# Shaping a minibinder for a FabA/FabZ dehydratase

Our target was a FabA/FabZ beta-hydroxyacyl-(acyl-carrier-protein) dehydratase from Sphingobacteriaceae, an enzyme of bacterial fatty acid synthesis. The site consisted of an exposed beta strand, a neighboring helix and the loops around them.

Here is the target sequence: MLKNSLYKIGSFDHQDGIIQASLEINEHHEILKGHFPGQPVLPGACMLQIVKEILENELNQNLRLKIATNLKFLQLIDPQKDNILQLTLNYKLTEDNEISITAGLSSAQTVCFKFQGVFAVVKV

And here is the 68-residue starting minibinder: QNFYPYKVEITIDENPDDPNEVEITVKITDKDGETVTMPITMSKEIAAIERGEYEIVKQLLELIIQNQ

Backbone model:
């Protein structure tokens, strides 16, 4: 779980299946020491994990990635240069306990990451 | 790191619409035959800084396996 360790949520808005949030990255996090020493870069897996965690917390559900139809890594994120990210997330609940989602992360108005896919709800 | 007992298939192609982009298809099959396919697009610049296309794929595979 990366929330309150790698990132903190700042502003947050959720209306009608649209989530818009600001995220403050901890530029001193241990993940960034290892990826990469002397050149911290937010790992792509962390970007996807952040999206998953935010959606899980808002829906109060555990999710498993079922389908990834689009994963785009467009711009590096260096938290020492700018540790504030903007998240936009659109989701829809579909039949069979699934969630269709599109999400993007931006730094300084430049889109860095795009994701499109389907999560399945993990039943307890 | 360790992907056993998963089967992982990776295909790397140039994007025909943008020669500066790489398209990577990762297909993951678990021991029960369930598959996840991930089409990934990245710039060649990002692939170089990530020390190759494989490093991002490895990170994503580890994430997917941990979320089982």
């Amino acid at each position: 779980m990366l929330k309150n360790s790698l990132y903190k949520i700042g502003s947050f808005d959720h209306q009608d299946g649209i989530i818009q949030a600001s995220l403050e990255i901890n530029e001193h996090h241990e993940i960034l020491k290892g990826h990469f020493p002397g050149q911290p870069v937010l790992p792509g897996a962390c970007m996807l994990q952040i999206v998953k965690e935010i959606l899980e917390n808002e829906l109060n559900q555990n999710l498993r990635l079922k389908i990834a139809t689009n994963l785009k890594f467009l711009q590096l994120i260096d938290p020492q240069k700018d540790n504030i990210l903007q998240l936009t997330l659109n989701y829809k609940l579909t039949e069979d306990n699934e969630i269709s989602i599109t999400a993007g992360l931006s730094s300084a108005q430049t889109v860095c990451f795009k994701f499109q896919g389907v999560f399945a709800v993990v039943k307890v | 790191q360790n992907f056993y007992p998963y089967k992982v298939e990776i295909t790397i192609d140039e994007n025909p619409d943008d020669p500066n982009e790489v398209e990577i298809t990762v297909k993951i099959t678990d021991k029960d035959g369930e598959t996840v396919t991930m089409p990934i697009t990245m710039s060649k610049e990002i692939a170089a800084i990530e020390r190759g296309e494989y490093e991002i794929v490895k990170q994503l595979l580890e994430l997917i396996i941990q979320n089982q």

At the outset, the binder's third strand paired with the target's strand at Leu71 and Phe73. Its first helix lay against the target's loops, and its second reached the target's helix. A script chose edits, applying each round's set to the best design so far, the incumbent. All structures and outcomes here were computed, and confirming them would take experiments.

## Round 1: Pro39Ile

According to the prediction, Pro39Ile made the binder far better at holding the target. Proline, in the pairing strand, had touched target Ala68 and Thr69 and made a backbone hydrogen bond with Leu71. Isoleucine kept that bond and added one to target Ala68, as did binder Thr37. Binder Val36 and Met38 also settled against target Leu65, although binder Asn67 lost its hydrogen bond to target Lys52.

Proline has no backbone NH and fits poorly in sheets, so removing it probably let the strands pair further. This design became the incumbent.

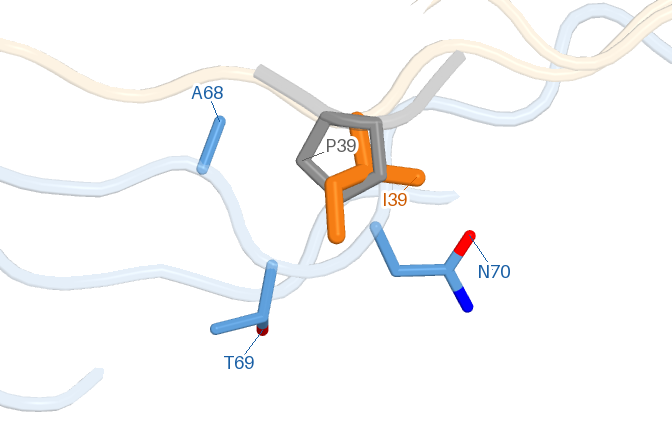
Pro39Ile beside target Ala68, Thr69 and Asn70, with the old side chain gray, the new one orange and target residues blue. The close-ups each come from a single predicted structure, whose polar contacts are dashed; the text follows the consensus of the predictions, so the two can differ.

## Round 2: Val36Tyr and Ile39Phe

The short version for Val36Tyr with Ile39Phe: worse predicted binding. Along the binder's strand, Tyr36 traded valine's contact with target Leu65 for packing and a hydrogen bond with target Arg64. Phe39 kept the backbone bonds and touched target Thr69. Leaving the hydrophobic leucine may have been costly, but neither edit was tried alone.

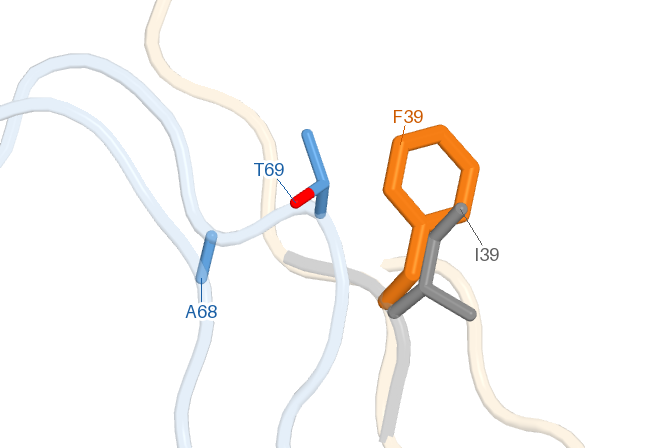
Ile39Phe with target Ala68 and Thr69.

## Round 3: Ile39Leu and Gln59Phe

For the binder carrying Ile39Leu and Gln59Phe, predicted association was strongly disfavored relative to the incumbent. Leu39 made a backbone bond with target Thr69 instead of Ala68, and the preceding binder residues lost contacts with target Leu65 and Ala68. In the second helix, Phe59 rested on target Ala45, giving up glutamine's hydrogen bond to target His35. Either disturbance could have mattered.

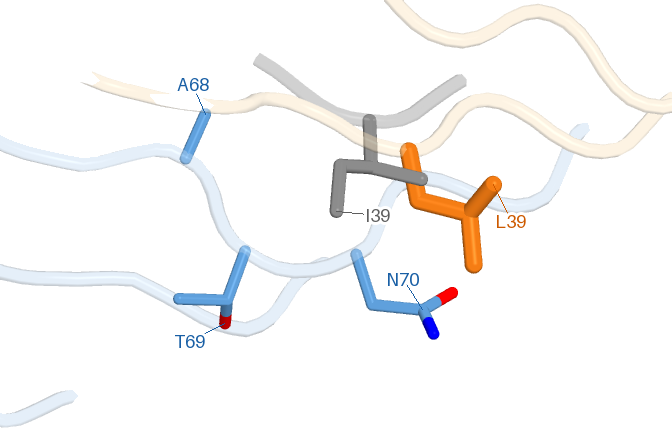
Ile39Leu alongside target Ala68, Thr69 and Asn70.

## Round 4: Gln68Tyr

Gln68Tyr against this target: essentially no computed effect. The binder's last residue leaned on target Arg64 before and after, so the ring apparently offered nothing glutamine had not. The incumbent stayed.

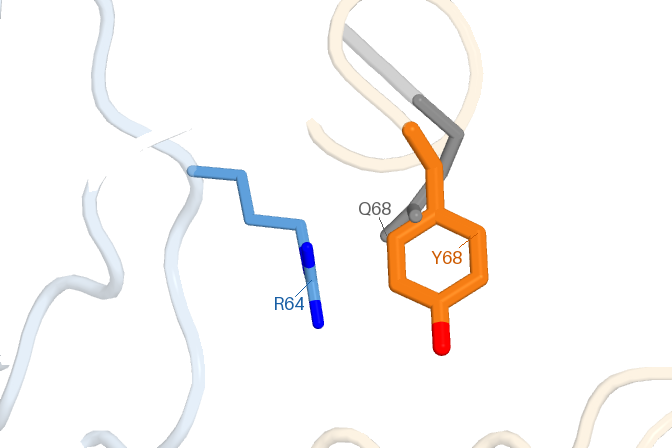
Gln68Tyr next to target Arg64.

## Round 5: Met38Val and Asn67Gln

When Met38Val and Asn67Gln went into the binder, modelled affinity fell sharply. In the strand, the shorter Val38 still met target Ala68 and Leu71 but missed Leu65, which binder Val36 also released. At the end of the second helix, Gln67 left target Lys52 for Arg64 and Leu65, bonding to the latter's backbone. Thinner hydrophobic packing along the strand was a plausible cause, though the edits could not be separated.

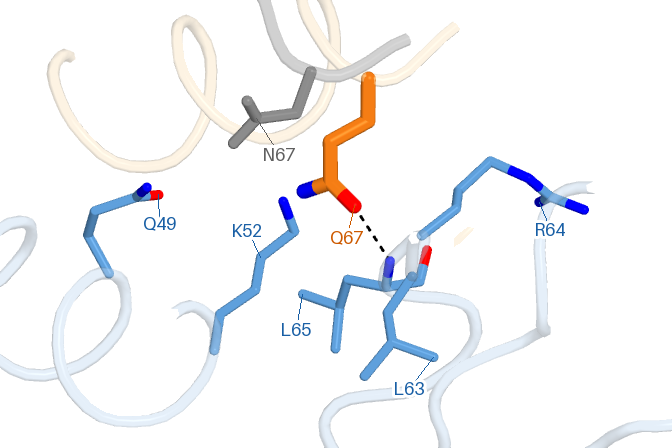
Asn67Gln among target Gln49, Lys52, Leu63, Arg64 and Leu65.

## Round 6: Met38Trp

Incorporating Met38Trp was predicted to reduce affinity greatly. Methionine had fitted among target Leu65, Ala68 and Leu71. With tryptophan, the binder could not be placed reliably, leaving us no new contacts to read. Perhaps the rigid ring was too bulky for a space that suited a flexible chain.

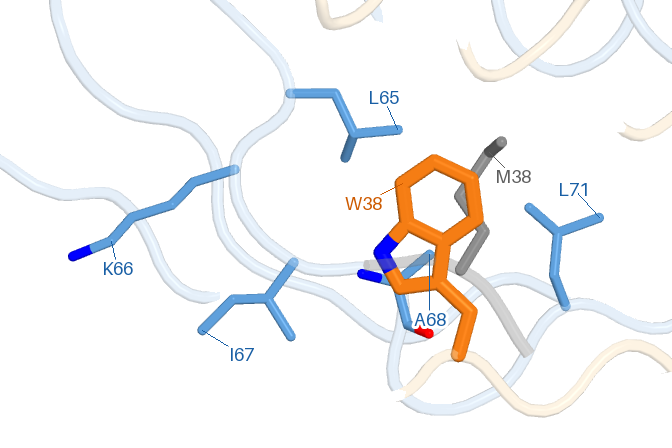
Met38Trp with target Leu65, Lys66, Ile67, Ala68 and Leu71.

## Round 7: Leu63Glu

According to the prediction, Leu63Glu made the binder much worse at holding the target. From the second helix, leucine had lain against target Leu48 and Gln49. Glutamate formed a salt bridge with target Lys52 instead, while the binder's strand lost contacts with target Leu65 and Ala68. The charge pair apparently could not repay the lost hydrophobic packing.

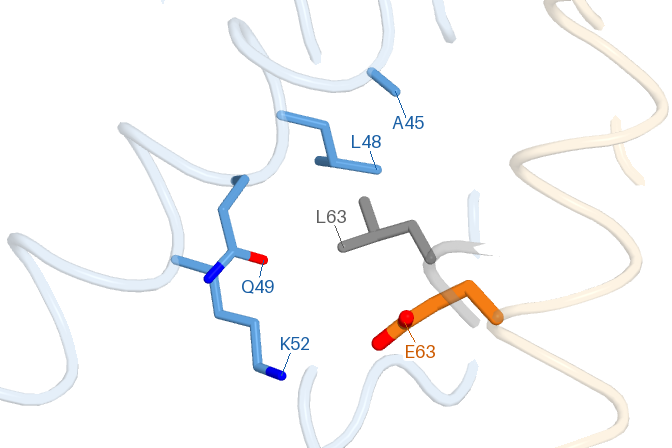
Leu63Glu facing target Ala45, Leu48, Gln49 and Lys52.

## Round 8: Ile40His and Ser43Arg

The short version for Ile40His with Ser43Arg: far worse modelled binding. In the binder's strand, Ile40 had nestled against target Leu71 and Phe73, while Ser43 only grazed that phenylalanine. No dependable arrangement emerged afterward. A polar histidine may have suited this greasy patch poorly, but the arginine could also have contributed.

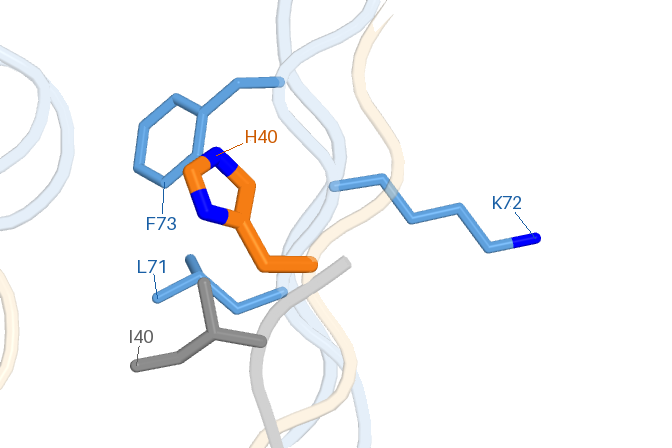
Ile40His near target Leu71, Lys72 and Phe73.

## Round 9: Leu63Thr and Ile64Trp

With Leu63Thr and Ile64Trp, computed association was heavily disfavored relative to the incumbent. Thr63 lost leucine's contacts with target Leu48 and Gln49 and merely brushed Ala45. Trp64 met target Leu65, just as isoleucine had. As in round 7, a polar residue at binder position 63 accompanied lost packing, though here the tryptophan's bulk might have shared the blame.

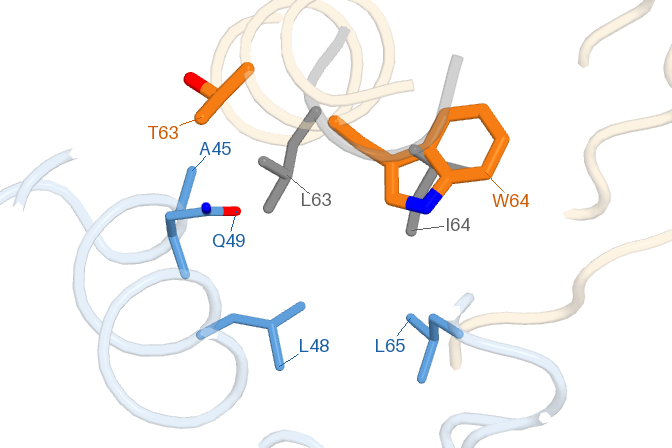
Leu63Thr and Ile64Trp with target Ala45, Leu48, Gln49 and Leu65.

## Round 10: Ile39Phe and Gln59Phe

Ile39Phe plus Gln59Phe against this target: very unfavorable, by prediction. Phe39 retained the backbone bond to target Leu71 but not to Ala68. Phe59 again exchanged the hydrogen bond to target His35 for contact with Ala45, and binder Leu63 slipped off target Leu48. Both designs carrying Gln59Phe had fared badly, which cast suspicion on it without isolating it.

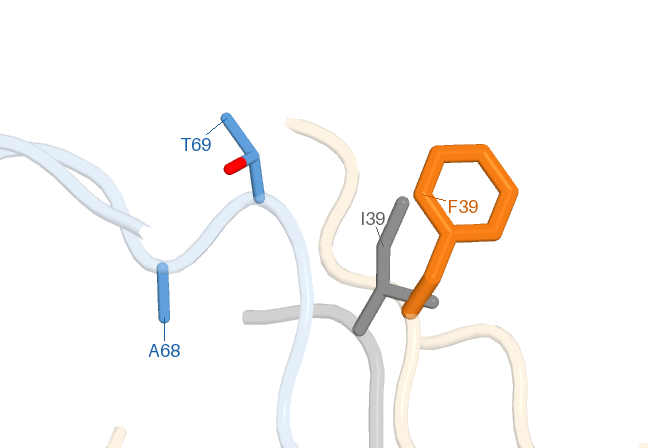
Ile39Phe beside target Ala68 and Thr69.

## Round 11: Glu50Phe and Gln68Asn

When Glu50Phe and Gln68Asn went in, predicted affinity rose. In the first helix, glutamate had hydrogen-bonded to target His35; phenylalanine lay against target His35, Val41, Phe73 and Leu76, a largely nonpolar pocket suited to a ring. Nearby, binder Ile46 gained contact with target Phe73, and binder Arg51 bonded to target Gln39.

At the binder's tail, Asn68 stayed on target Arg64 and added a hydrogen bond to the backbone of target Leu65. Either edit could have helped, and both joined Pro39Ile in the new incumbent.

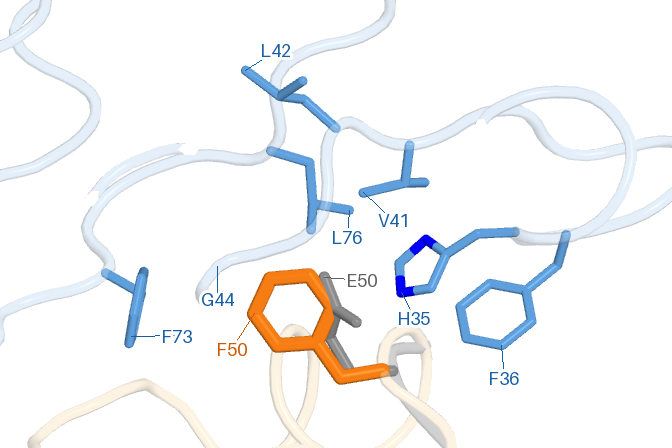
Glu50Phe amid target residues including His35, Val41, Phe73 and Leu76.

## Round 12: Ile39Tyr and Phe50Leu

Incorporating Ile39Tyr and Phe50Leu was expected to leave affinity about the same. Leu50 reached only Leu76 of the target's pocket, while Tyr39 preserved the backbone bonds and rested on target Ile67 and Thr69. A gain may have offset a loss, or both edits may have mattered little. Neither was kept.

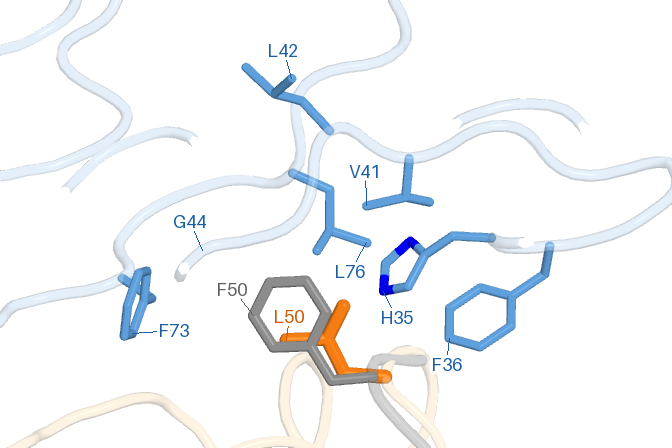
Phe50Leu with target residues including His35, Val41, Phe73 and Leu76.

## Round 13: Phe50Ala and Leu60Tyr

According to the prediction, Phe50Ala with Leu60Tyr left the binder far worse at holding the target. Ala50 lost the pocket contacts and touched only target Phe36, and binder Arg51 lost its bond to target Gln39. In the second helix, Leu60 had touched target Ala45; tyrosine added Gly44, Leu48, Leu71 and Phe73, with a hydrogen bond to that glycine's backbone. Emptying the pocket may have outweighed those additions, or burying the hydroxyl may have carried its own cost.

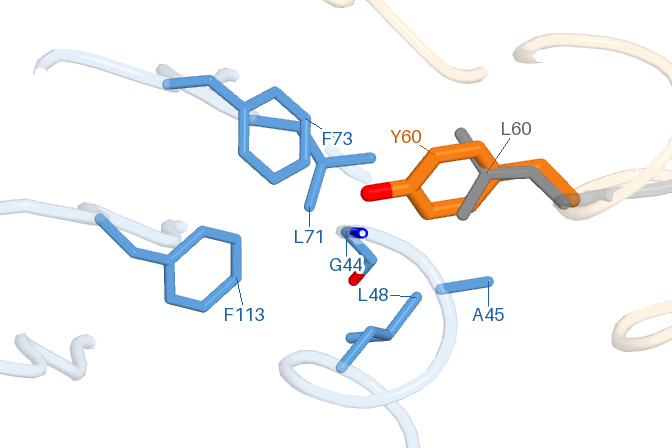
Leu60Tyr among target Gly44, Ala45, Leu48, Leu71, Phe73 and Phe113.

## Round 14: Phe50Asn

The short version for Phe50Asn: binding was predicted to be much weaker. Asparagine, like alanine, touched only target Phe36. Binder Ile46 and Ile49 let go of target Phe73 and Leu76, respectively, and binder Thr37 lost a backbone bond to target Lys66. Because position 50 changed alone, this was our clearest evidence that the pocket favored a large nonpolar occupant.

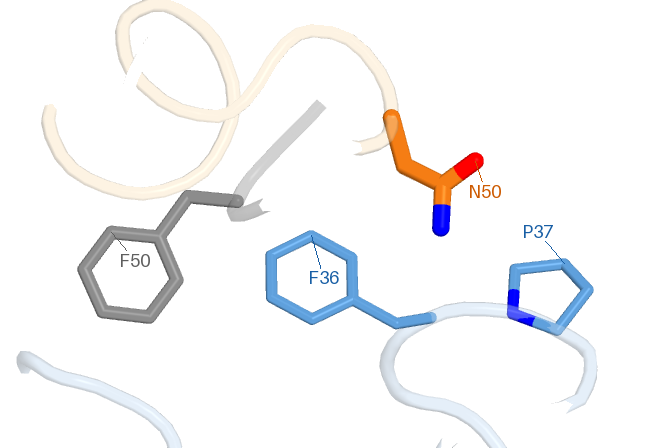
Phe50Asn near target Phe36 and Pro37, with the old binder laid onto the new pose.

## Round 15: Ile49Ala and Leu60Phe

For the binder carrying Ile49Ala and Leu60Phe, modelled association was favored over the incumbent. Where leucine had met only target Ala45, Phe60 also covered Gly44, Leu48, Leu71 and Phe73, bridging the target's helix and strand. In the first helix, the smaller Ala49 still touched target Leu76.

The ring reached the same surface as tyrosine had, now without a hydroxyl and with binder Phe50 intact. That packing offered a plausible explanation, but the alanine's share was unknown. Both edits entered the incumbent.

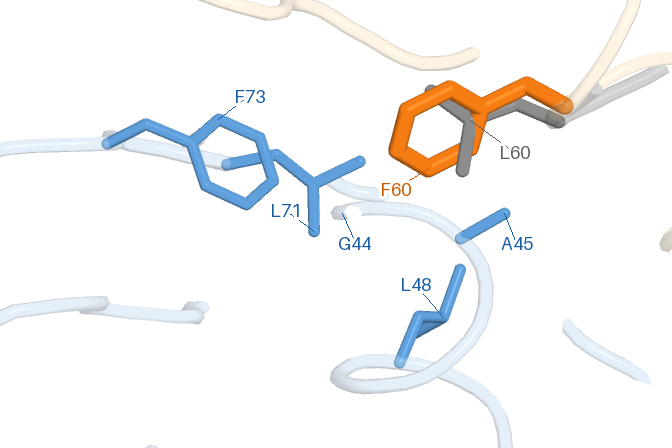
Leu60Phe with target Gly44, Ala45, Leu48, Leu71 and Phe73.

## Round 16: Ala48Glu and Leu63Phe

Ala48Glu plus Leu63Phe against this target: no appreciable predicted effect. Binder position 48, in the first helix, made no lasting target contact in either form. Phe63 kept leucine's contacts with target Leu48 and Gln49 and exchanged Ala45 for Lys52, seemingly doing much the same job. The incumbent stood.

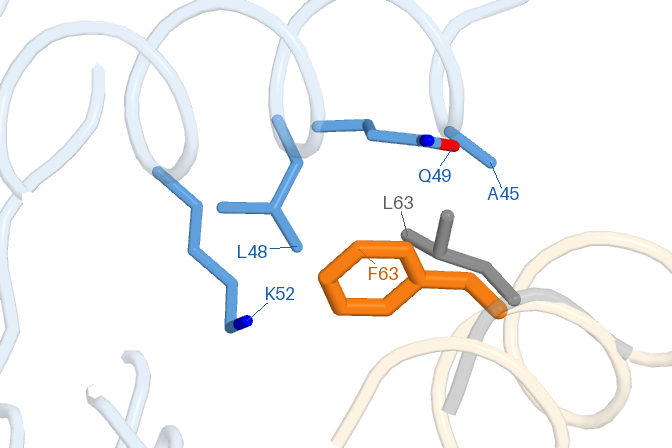
Leu63Phe facing target Ala45, Leu48, Gln49 and Lys52.

## Round 17: Ala48Glu

When Ala48Glu went in alone, computed affinity held about level. Again, neither side chain engaged the target steadily. This suggested that the previous round had combined two roughly neutral edits. The glutamate was not carried forward.

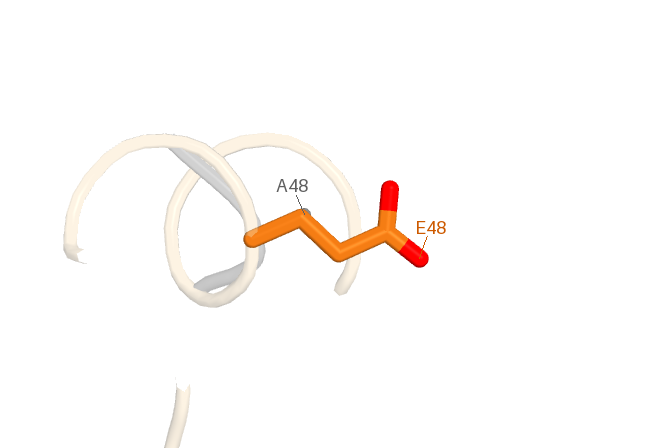
Ala48Glu, with no target residue close enough to be drawn.

## What this target wanted

The best design came from round 15 and carried Pro39Ile, Ile49Ala, Glu50Phe, Leu60Phe and Gln68Asn. It was predicted to bind far better than the starting design, with a confidently modelled interface.

Here is its sequence: QNFYPYKVEITIDENPDDPNEVEITVKITDKDGETVTMIITMSKEIAAAFRGEYEIVKQFLELIIQNN

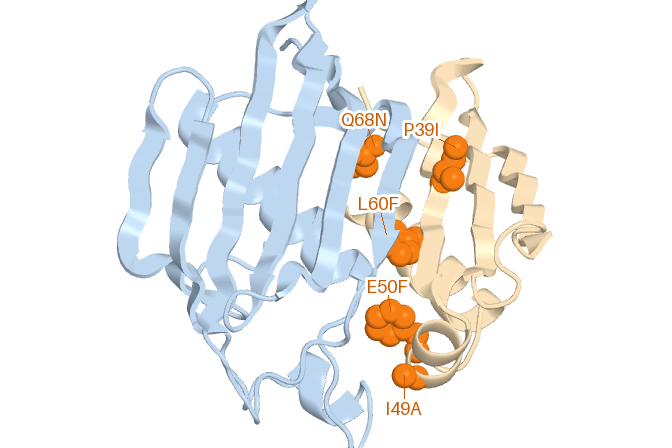
The final complex, with the target pale blue, the binder pale orange and side chains that differ from the start as orange spheres.

So what did the predictions favor? First, a binder strand paired through the backbones of positions 37, 39 and 41, with isoleucine preferred to proline at 39. Between them, the flexible Met38 and hydrophobic Ile40 covered target Leu65, Ala68, Leu71 and Phe73.

Second, they favored substantial nonpolar side chains on the binder's helices: phenylalanine at 50 for the loop pocket, phenylalanine at 60 between the target's helix and strand, and leucine or phenylalanine at 63. Around these, the best design had hydrogen bonds from binder Gln59 to target His35 and from binder Asn68 to the backbone of target Leu65. The evidence for binder positions 40, 59 and 60, and for Asn68, came only from paired edits.

Finally, the predictions argued against giving the binder proline at 39, tryptophan at 38, or small or polar residues at 50 and 63. More tentatively, they disfavored tyrosine at 36, valine at 38, histidine at 40 and phenylalanine at 59.